# Designing a minibinder against a bacterial cytoplasmic protein

The target, a bacterial cytoplasmic protein or possibly one domain of it: MRRVLFLASVVCLAVSAGKAQDPVKVDPKHYKVEFENAQVRVLRITYGPHEKSVMHSHPAAVAIFLTDSHGKFTFPDGKSEVRDSKAGQAQWASGETHLPENLADKPEELILVELKAKPAVAKPAAKKRGT

The starting design, a helical binder of 94 residues: DDDDDDDEYSEEEQEELVEVLGAVAKRFPKRKDALKYVIAAVLLVLNNPGMSPEEILETAVALSKNPKKFKKIFKKHGDDAAAYSKALKKEAKS

Structure prediction before any mutation:
């Protein structure tokens, strides 16, 4: 029985180190895909009262709050900050790796619009001459 | 002289996205509608650089008055972002 604990530790480390820590894969309870194409991935994010995620990464995105939000975000360097938002608020979110926690006594819900690189289809070659 | 400047979102594009998507979410505060019209709005922004935030919001409002047509356009064009946004824009003006 005690030999099994060593195997579980190795597996946990491999999983946490393998991918870019996509929250949909590592925390599917809180992060659900609602739409995805070549330009965007749209997530519905829900946290119950005082719920935490795990460390994960987002690309550049727009966060749109469906509820008020009172959250603690912990970063890979161990620093943290508290962020507050109101229902109906939208804000730009630069690409970030973090561990979110809902500090509120009520559920939090937001939409996250993750932006992919601009595809060539959206940039007709003849429309704008650059430099 | 570098033509890769289109791979990042400028401060103006960031501000436009925030303004438009925030306005849509305030107009449609229920989750189901917010998801639907935020998706429509972001695709309109990304595929119509001359379309103003006000015009995009008006387009979302017009689409919300006929949700059956909106759903049909999505099913027909949803995997082609440019065709989808063009169809949404055309339908909202009709």
């Amino acid at each position: 029985m005690r030999r099994v604990l060593f195997l579980a530790s190795v597996v946990c480390l491999a999983v946490s180190a393998g991918k870019a820590q996509d929250p949909v894969k590592v925390d599917p309870k809180h992060y659900k895909v609602e739409f995805e194409n070549a330009q965007v991935r749209v997530l519905r994010i829900t946290y119950g009262p005082h719920e935490k995620s795990v460390m994960h990464s987002h690309p550049a995105a727009v966060a749109i709050f469906l509820t008020d939000s009172h959250g603690k975000f912990t970063f890979p360097d161990g620093k943290s900050e508290v962020r507050d938002s109101k229902a109906g608020q939208a804000q730009w979110a630069s690409g970030e790796t973090h561990l979110p926690e809902n500090l509120a006594d009520k559920p939090e819900e937001l939409i996250l619009v993750e932006l992919k690189a601009k595809p060539a289809v959206a940039k007709p070659a003849a429309k704008k001459r650059g430099t | 002289d570098d033509d890769d400047d289109d791979d990042e979102y400028s401060e103006e594009e960031q501000e436009e996205l925030v303004e438009v998507l925030g306005a849509v979410a305030k107009r449609f505060p229920k989750r189901k509608d917010a998801l639907k019209y935020v998706i429509a709005a972001v695709l309109l922004v990304l595929n119509n650089p001359g379309m103003s935030p006000e015009e995009i919001l008006e387009t979302a409002v017009a689409l919300s008055k006929n949700p059956k047509k909106f759903k049909k356009i999505f099913k027909k064009h949803g995997d082609d972002a440019a065709a989808y946004s063009k169809a949404l824009k055309k339908e909202a003006k009709s």

The site is mostly β-strand. The target offers greasy side chains, including Phe35, Val40, Ile64, Trp92, Ile111 and Val113, bordered by charged ones such as Arg44, Glu109 and Lys118. The binder covers them mainly with helices 1 and 2.

Every structure and binding effect here is a computer prediction, and none is measured. All mutations are in the binder, and each mutant is built on and compared with the running best, initially the starting design.

## Mutant 1

Problem: What do p.Arg31Leu, p.Ala34Gly, p.Leu46Val and p.Pro49Gly do together?

Solution: Computed binding goes down sharply. In helix 2, Arg31 forms a salt bridge with target Glu109, despite the like charge of target Arg44 nearby; leucine keeps only the contact with target Leu66. Val46 loses target Gln39, and the binder shifts. The glycines may also loosen the fold.

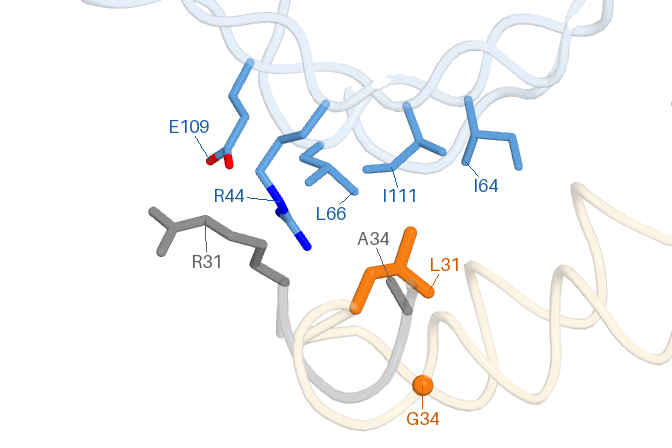
p.Arg31Leu and p.Ala34Gly near target Arg44, Leu66 and Glu109, with old side chains gray, new ones orange and target residues blue. These views use one predicted model apiece and draw its polar contacts as dashes; some don't hold up in repeat predictions, and the text doesn't count them.

## Mutant 2

Problem: How do p.Asp6Gln, p.Leu17Phe and p.Arg31Glu fare?

Solution: The mutant underperforms in silico. Phe17 in helix 1 sits more firmly against target Val62, Trp92 and Leu115, but Glu31 finds no steady partner and the binder moves. Reversing the charge that pairs with target Glu109 plausibly outweighs the extra packing.

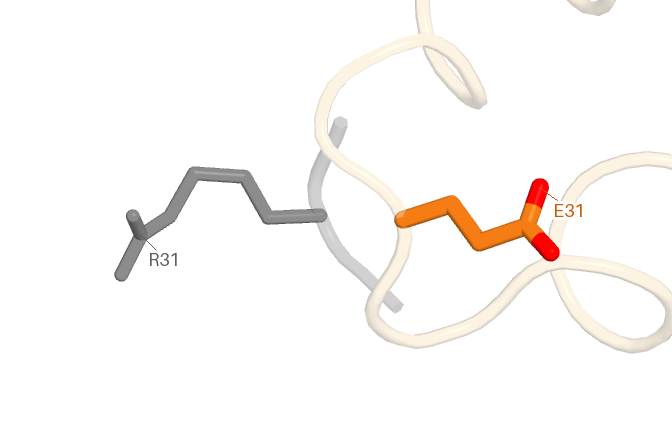
p.Arg31Glu, with the old binder laid onto the new pose and no target residue close enough to draw.

## Mutant 3

Problem: What follows from p.Asp5Lys, p.Leu35Ile, p.Ile39Thr and p.Ala87Leu?

Solution: Computed binding goes up, and all four carry forward into the new running best. In helix 2, Ile35 keeps target Glu34 and Ile111 and adds Arg44, while Thr39 still meets target Phe35 and Val42. Lys5 and Leu87 make no lasting contact. The binder resettles, bringing its Leu43 to target Val40 and its Tyr84 to target Phe35. A better overall fit may explain the gain.

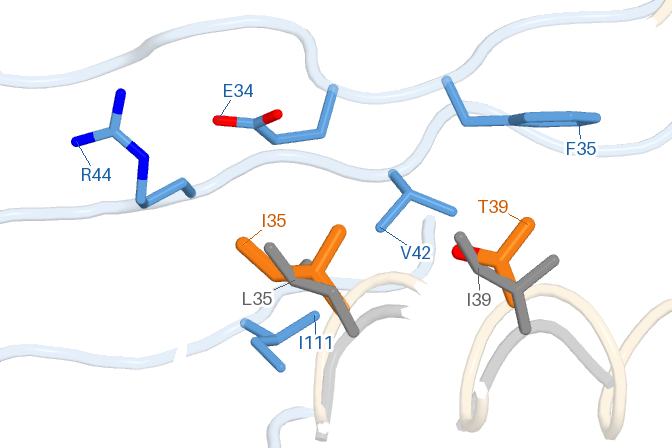
p.Leu35Ile and p.Ile39Thr beside target Glu34, Phe35, Val42, Arg44 and Ile111.

## Mutant 4

Problem: Do p.Tyr9Phe, p.Pro29Lys, p.Arg31Ser and p.Leu44Ile help?

Solution: Computed binding goes down. In the N-terminal loop, Phe9 preserves tyrosine's contacts with target Trp92, Leu115 and Lys118, and Lys29 reaches target Ala87. Short, uncharged Ser31, however, gives up the salt bridge, a likely cost, and the pose changes.

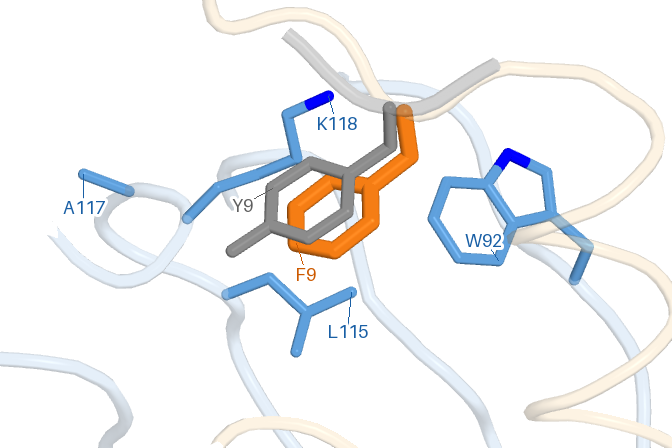
p.Tyr9Phe among target Trp92, Leu115 and Lys118.

## Mutant 5

Problem: What about p.Asp6Asn, p.Asp7Ala and p.Ala81Pro?

Solution: This mutant outperforms the running best in silico and replaces it, so all three are kept. Where aspartate has no steady contact, Asn6 hydrogen-bonds to target Trp92 and Ser94. Ala7 brushes the target around Leu115. In helix 5, Pro81 extends alanine's contact with target Gln39 to Asn37 and Ala38. Either region could supply the gain.

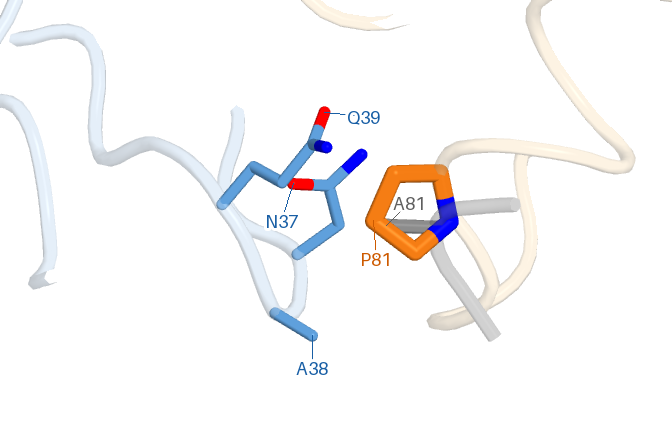
p.Ala81Pro against target Asn37, Ala38 and Gln39.

## Mutant 6

Problem: Where do p.Tyr9Pro, p.Glu13Arg, p.Ile35Met and p.Pro81Tyr lead?

Solution: The mutant underperforms badly in silico. Met35 keeps isoleucine's partners, but Pro9 loses target Lys118, and Arg13 replaces a salt bridge to that lysine with a like charge. Tyr81 retains only target Gln39. The binder shifts, perhaps from being loosened in both regions.

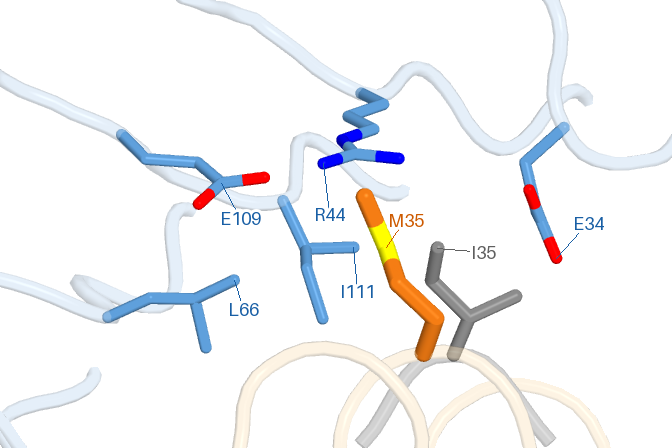
p.Ile35Met near target Glu34, Arg44 and Ile111, with the old binder laid onto the new pose.

## Mutant 7

Problem: How does the binder take p.Asn6Arg, p.Glu8Arg, p.Tyr9Asn and p.His77Tyr?

Solution: Computed binding goes down. None of the new residues holds the target steadily. The N-terminal loop lets go of target Trp92 and Lys118, and Tyr77 loses histidine's contact with target Phe35. Added arginines probably suit the target's lysine-rich tail poorly.

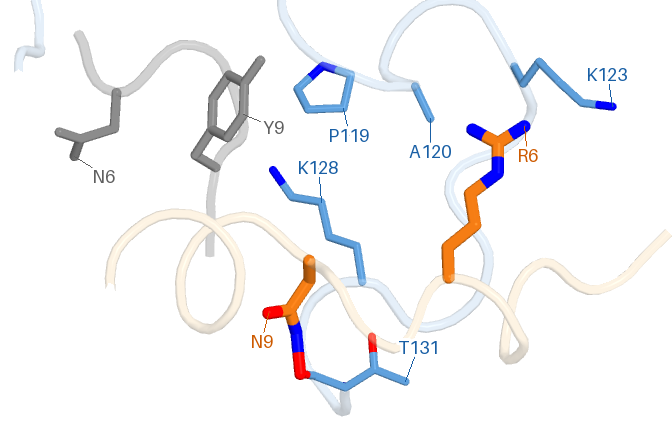
p.Tyr9Asn and p.Asn6Arg near target Pro119, Ala120 and Lys123, with the old binder laid onto the new pose.

## Mutant 8

Problem: What comes of p.Ala34Leu, p.Leu43Val, p.Phe74Ile and p.His77Val?

Solution: The combination underperforms in silico. Leu34 gains a firmer contact with target Ile111, but the binder's Arg31 loses packing against target Arg44 and Glu109. Ile74 still meets target Phe35, whereas Val43 only grazes it and Val77 leaves it. Smaller side chains probably cover that ring less well.

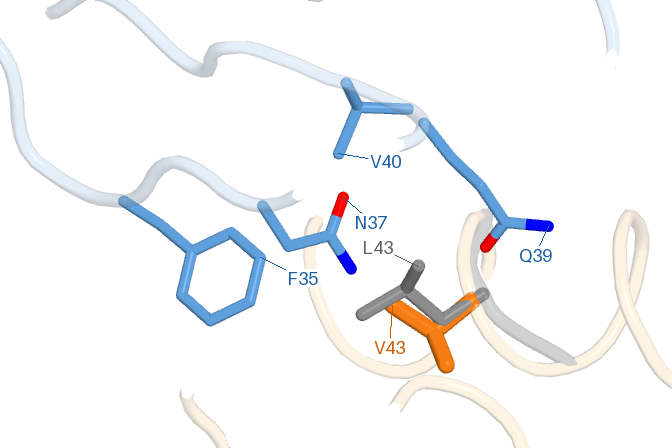
p.Leu43Val beside target Phe35, Asn37 and Val40.

## Mutant 9

Problem: What is the effect of p.Ala25Tyr, p.Lys36Val and p.Lys75Ala?

Solution: Computed binding goes down steeply. In helix 1, where alanine just brushes target Ile64, Tyr25 lies against Ile64, Leu66 and Gly88. Neither lysine nor its replacement holds the target. Elsewhere, binder Arg31 leaves target Arg44 and binder His77 leaves target Phe35, but the contacts hardly explain so large a drop.

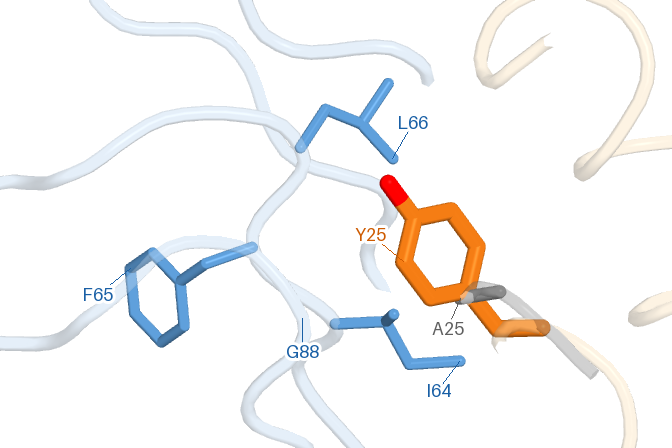
p.Ala25Tyr beside target Ile64, Leu66 and Gly88.

## Mutant 10

Problem: How do p.Ala7Ile, p.Leu43Asp, p.Asn47Asp and p.Asp79Gln compare?

Solution: They underperform by a wide margin in silico. Asp47 keeps the hydrogen bond to target Gln39, but Asp43 trades contact with target Phe35 and Val40 for a hydrogen bond to Asn37. A charge beside that greasy patch is probably costly. Gln79 also loses a backbone hydrogen bond to target Ala38.

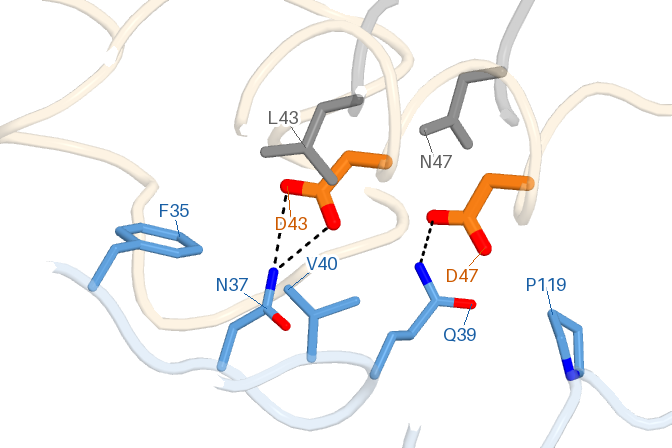
p.Leu43Asp and p.Asn47Asp near target Phe35, Asn37, Gln39 and Val40.

## Mutant 11

Problem: What happens with p.Ala25Tyr, p.Ala83Glu and p.Leu88Ala?

Solution: Computed binding goes down. Tyr25 again reaches target Ile64, Leu66 and Gly88. The helix 5 mutations make no steady contact, yet the binder's nearby Pro81 and Tyr84 lose target Ala38 and Phe35, respectively, suggesting that this helix is disturbed.

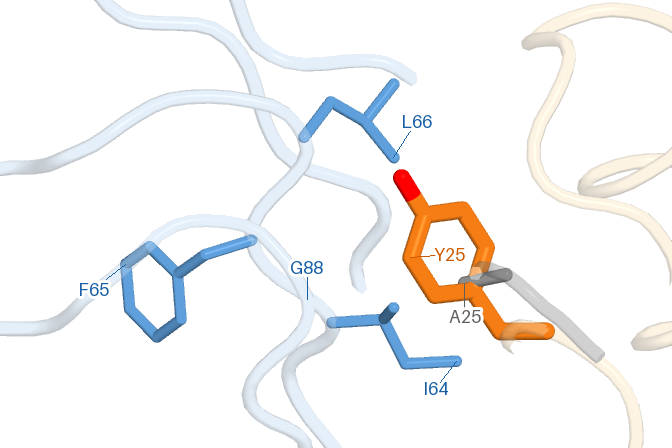
p.Ala25Tyr with target Ile64, Phe65, Leu66 and Gly88.

## Mutant 12

Problem: Is anything gained from p.Ala25Arg, p.His77Tyr and p.Asp79Val?

Solution: The mutant underperforms in silico. Arg25 hydrogen-bonds to the backbone of target Phe65 and Leu66. However, Tyr77 and Val79 lose target Phe35 and Ala38, respectively, and binder Pro81 lifts away too. Those losses may outweigh the new bonds.

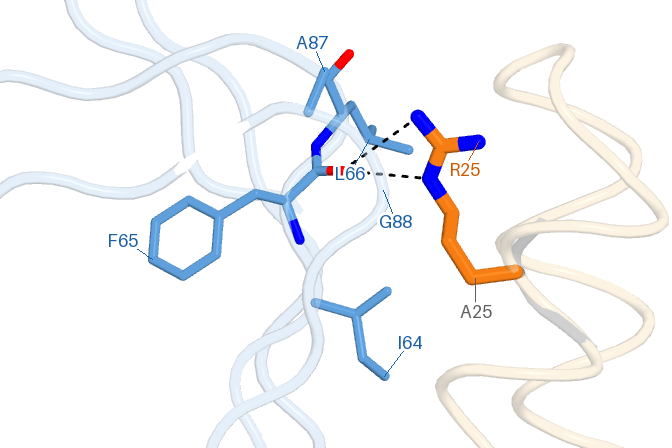
p.Ala25Arg beside target Ile64, Phe65 and Leu66.

## Mutant 13

Problem: What do p.Lys5Tyr, p.Ala7Met, p.Tyr9Phe and p.Ile35Phe bring?

Solution: Computed binding goes down. The binder's new Phe35 adds target Leu66 to isoleucine's partners. But Tyr5 loses the backbone hydrogen bond that Lys5 makes to target Gly95 in the running best, Met7 finds no partner, and Phe9 loses target Lys118. A looser N-terminal loop may be responsible.

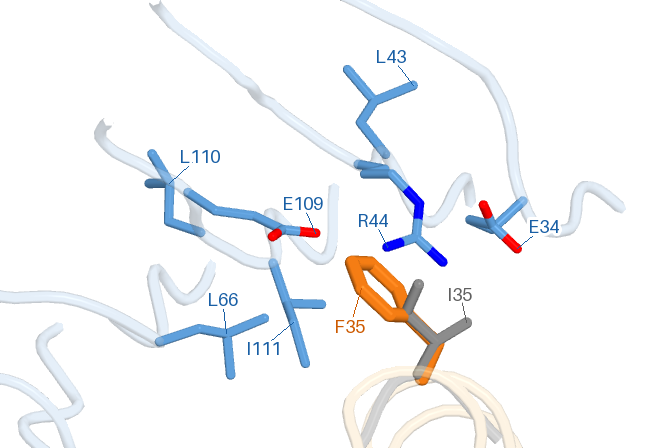
p.Ile35Phe among target Glu34, Arg44, Leu66 and Ile111.

## Mutant 14

Problem: How does the design respond to p.Lys26Leu, p.Asp79Leu and p.Pro81Glu?

Solution: Computed binding is about level, and the running best stays. Leu79 and Glu81 abandon the target's Asn37–Gln39 turn, while Leu26 settles against target Gly88. Binder Ala83 and Leu87 take over from Phe74 and His77 on target Phe35, which may compensate.

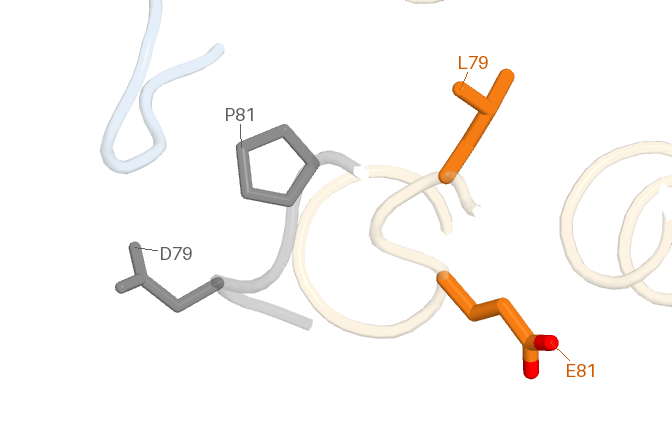
p.Pro81Glu and p.Asp79Leu, with the old binder laid onto the new pose and no target residue within drawing range.

## Mutant 15

Problem: What results from p.Ala34Glu, p.Val42Gln, p.Phe74Arg and p.Pro81Tyr?

Solution: Computed binding goes down heavily. Tyr81 adds a hydrogen bond to the backbone of target Ala38. But Gln42 puts a polar group against target Val40 and Val113, the binder's Glu34 brings charge near target Leu66 and Ile111, and Arg74 only skims target Phe35. Polar groups probably suit these greasy surfaces badly.

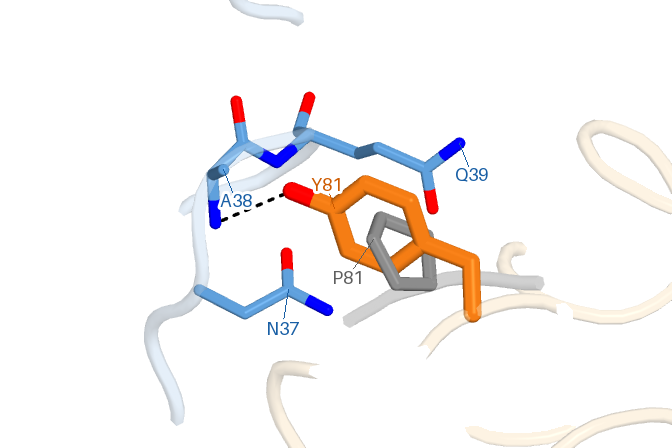
p.Pro81Tyr beside target Asn37, Ala38 and Gln39.

## Mutant 16

Problem: Where do p.Asn6Gly, p.Leu17Val and p.Phe74Tyr leave the design?

Solution: It underperforms in silico. Gly6 forfeits the hydrogen bonds to target Trp92 and Ser94, and Val17 reaches less far than leucine. Tyr74 stays on target Phe35, but binder His77 and Tyr84 slip off it. Any of these losses could matter.

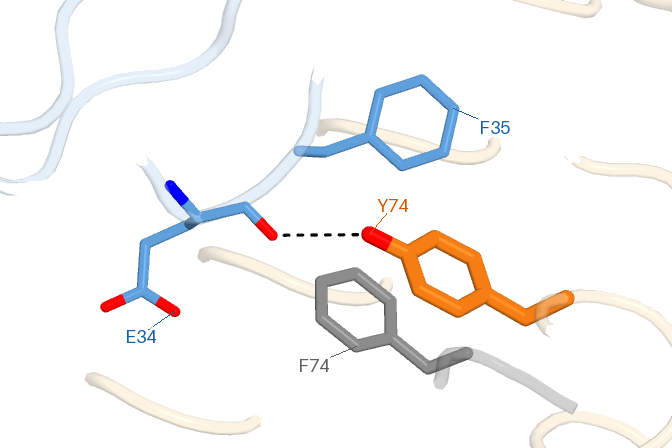
p.Phe74Tyr beside target Glu34 and Phe35.

## Mutant 17

Problem: What changes with p.Asp4Gln, p.Tyr9Leu and p.Glu13Val?

Solution: Computed binding holds roughly steady, leaving the running best in place. Leu9 keeps target Trp92 and Leu115 but loses Lys118, and Val13 cannot form the salt bridge to that lysine. This suggests that the hydrophobic contact matters more here than the charge pair.

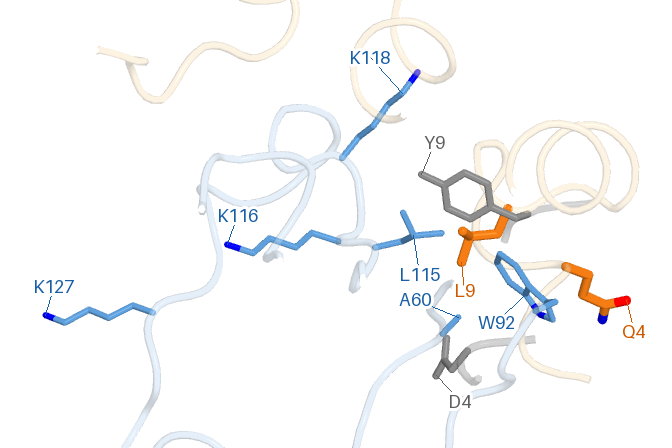
p.Tyr9Leu and p.Asp4Gln, shown with target Trp92, Leu115 and Lys118.

## Mutant 18

Problem: How do p.Asn6Asp, p.Ala25Tyr, p.Val42Ala and p.His77Tyr perform?

Solution: Computed binding goes down. Asp6 hydrogen-bonds to target Ser94 and Gly95 but loses Trp92, while Tyr25 makes its familiar contacts. Ala42 leaves target Val40 and scarcely reaches Val113, possibly opening a gap, and Tyr77 again misses target Phe35.

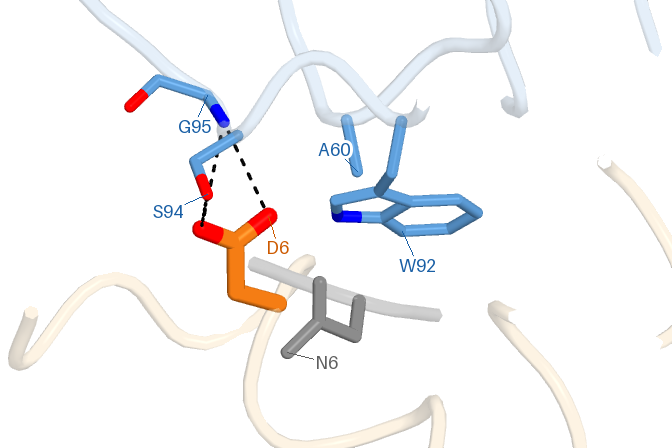
p.Asn6Asp near target Trp92, Ser94 and Gly95.

## Mutant 19

Problem: What do p.Glu13Met, p.Leu43Tyr, p.Asn47Gln and p.Tyr84Phe produce?

Solution: The mutant underperforms severely in silico. Tyr43 keeps target Phe35 and hydrogen-bonds to Asn37, but loses Val40. Gln47 drops the hydrogen bond to target Gln39, Phe84 leaves target Phe35, and Met13 loses the salt bridge to target Lys118. The binder shifts, perhaps pushed by the bulkier residue 43.

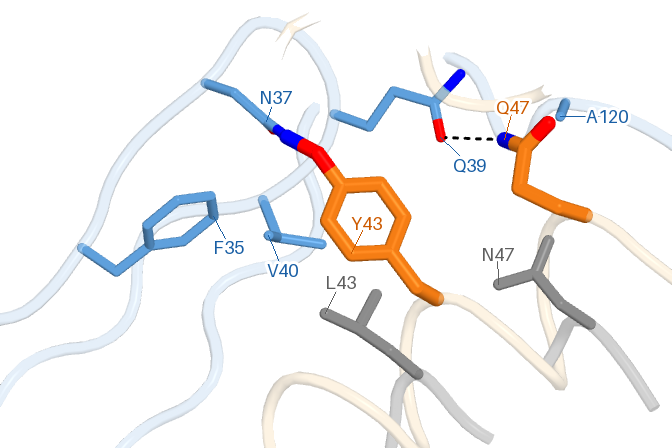
p.Leu43Tyr and p.Asn47Gln near target Phe35, Asn37, Gln39 and Val40.

## The best design

Mutant 5 is the overall best, outperforming the start in silico with a confidently predicted interface. It carries p.Asp5Lys, p.Asp6Asn, p.Asp7Ala, p.Leu35Ile, p.Ile39Thr, p.Ala81Pro and p.Ala87Leu.

Its sequence: DDDDKNAEYSEEEQEELVEVLGAVAKRFPKRKDAIKYVTAAVLLVLNNPGMSPEEILETAVALSKNPKKFKKIFKKHGDDPAAYSKLLKKEAKS

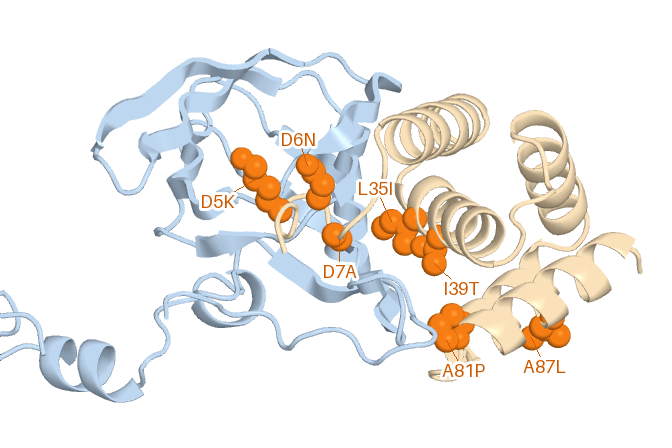
The whole final complex, with the target pale blue, the binder pale orange and side chains that differ from the start as orange spheres.

## What this target wants

Because mutations come in groups, preferences at single positions remain inferences. The predictions favor moderately sized, uncharged side chains along helix 2: binder Ile35, Val38, Thr39, Val42 and Leu43, covering target Phe35, Val40, Ile64, Ile111 and Val113. Binder Phe74, His77 and Tyr84 help enclose target Phe35, while binder Val18 and Leu21 cover target Trp92 and Val62, respectively.

At the edges, they favor binder Arg31 for its salt bridge to target Glu109, Asn6 for hydrogen bonds to target Trp92 and Ser94, Asn47 for one to target Gln39, and a sizeable hydrophobic residue at position 9. Binder Glu13, Asp79 and Pro81 appear more replaceable.

The predictions argue against replacing binder Arg31, shrinking positions 42 and 43 or making them polar, and putting tyrosine at 77. Bulk at binder position 25 adds contacts, yet computed binding goes down in every mutant that carries it.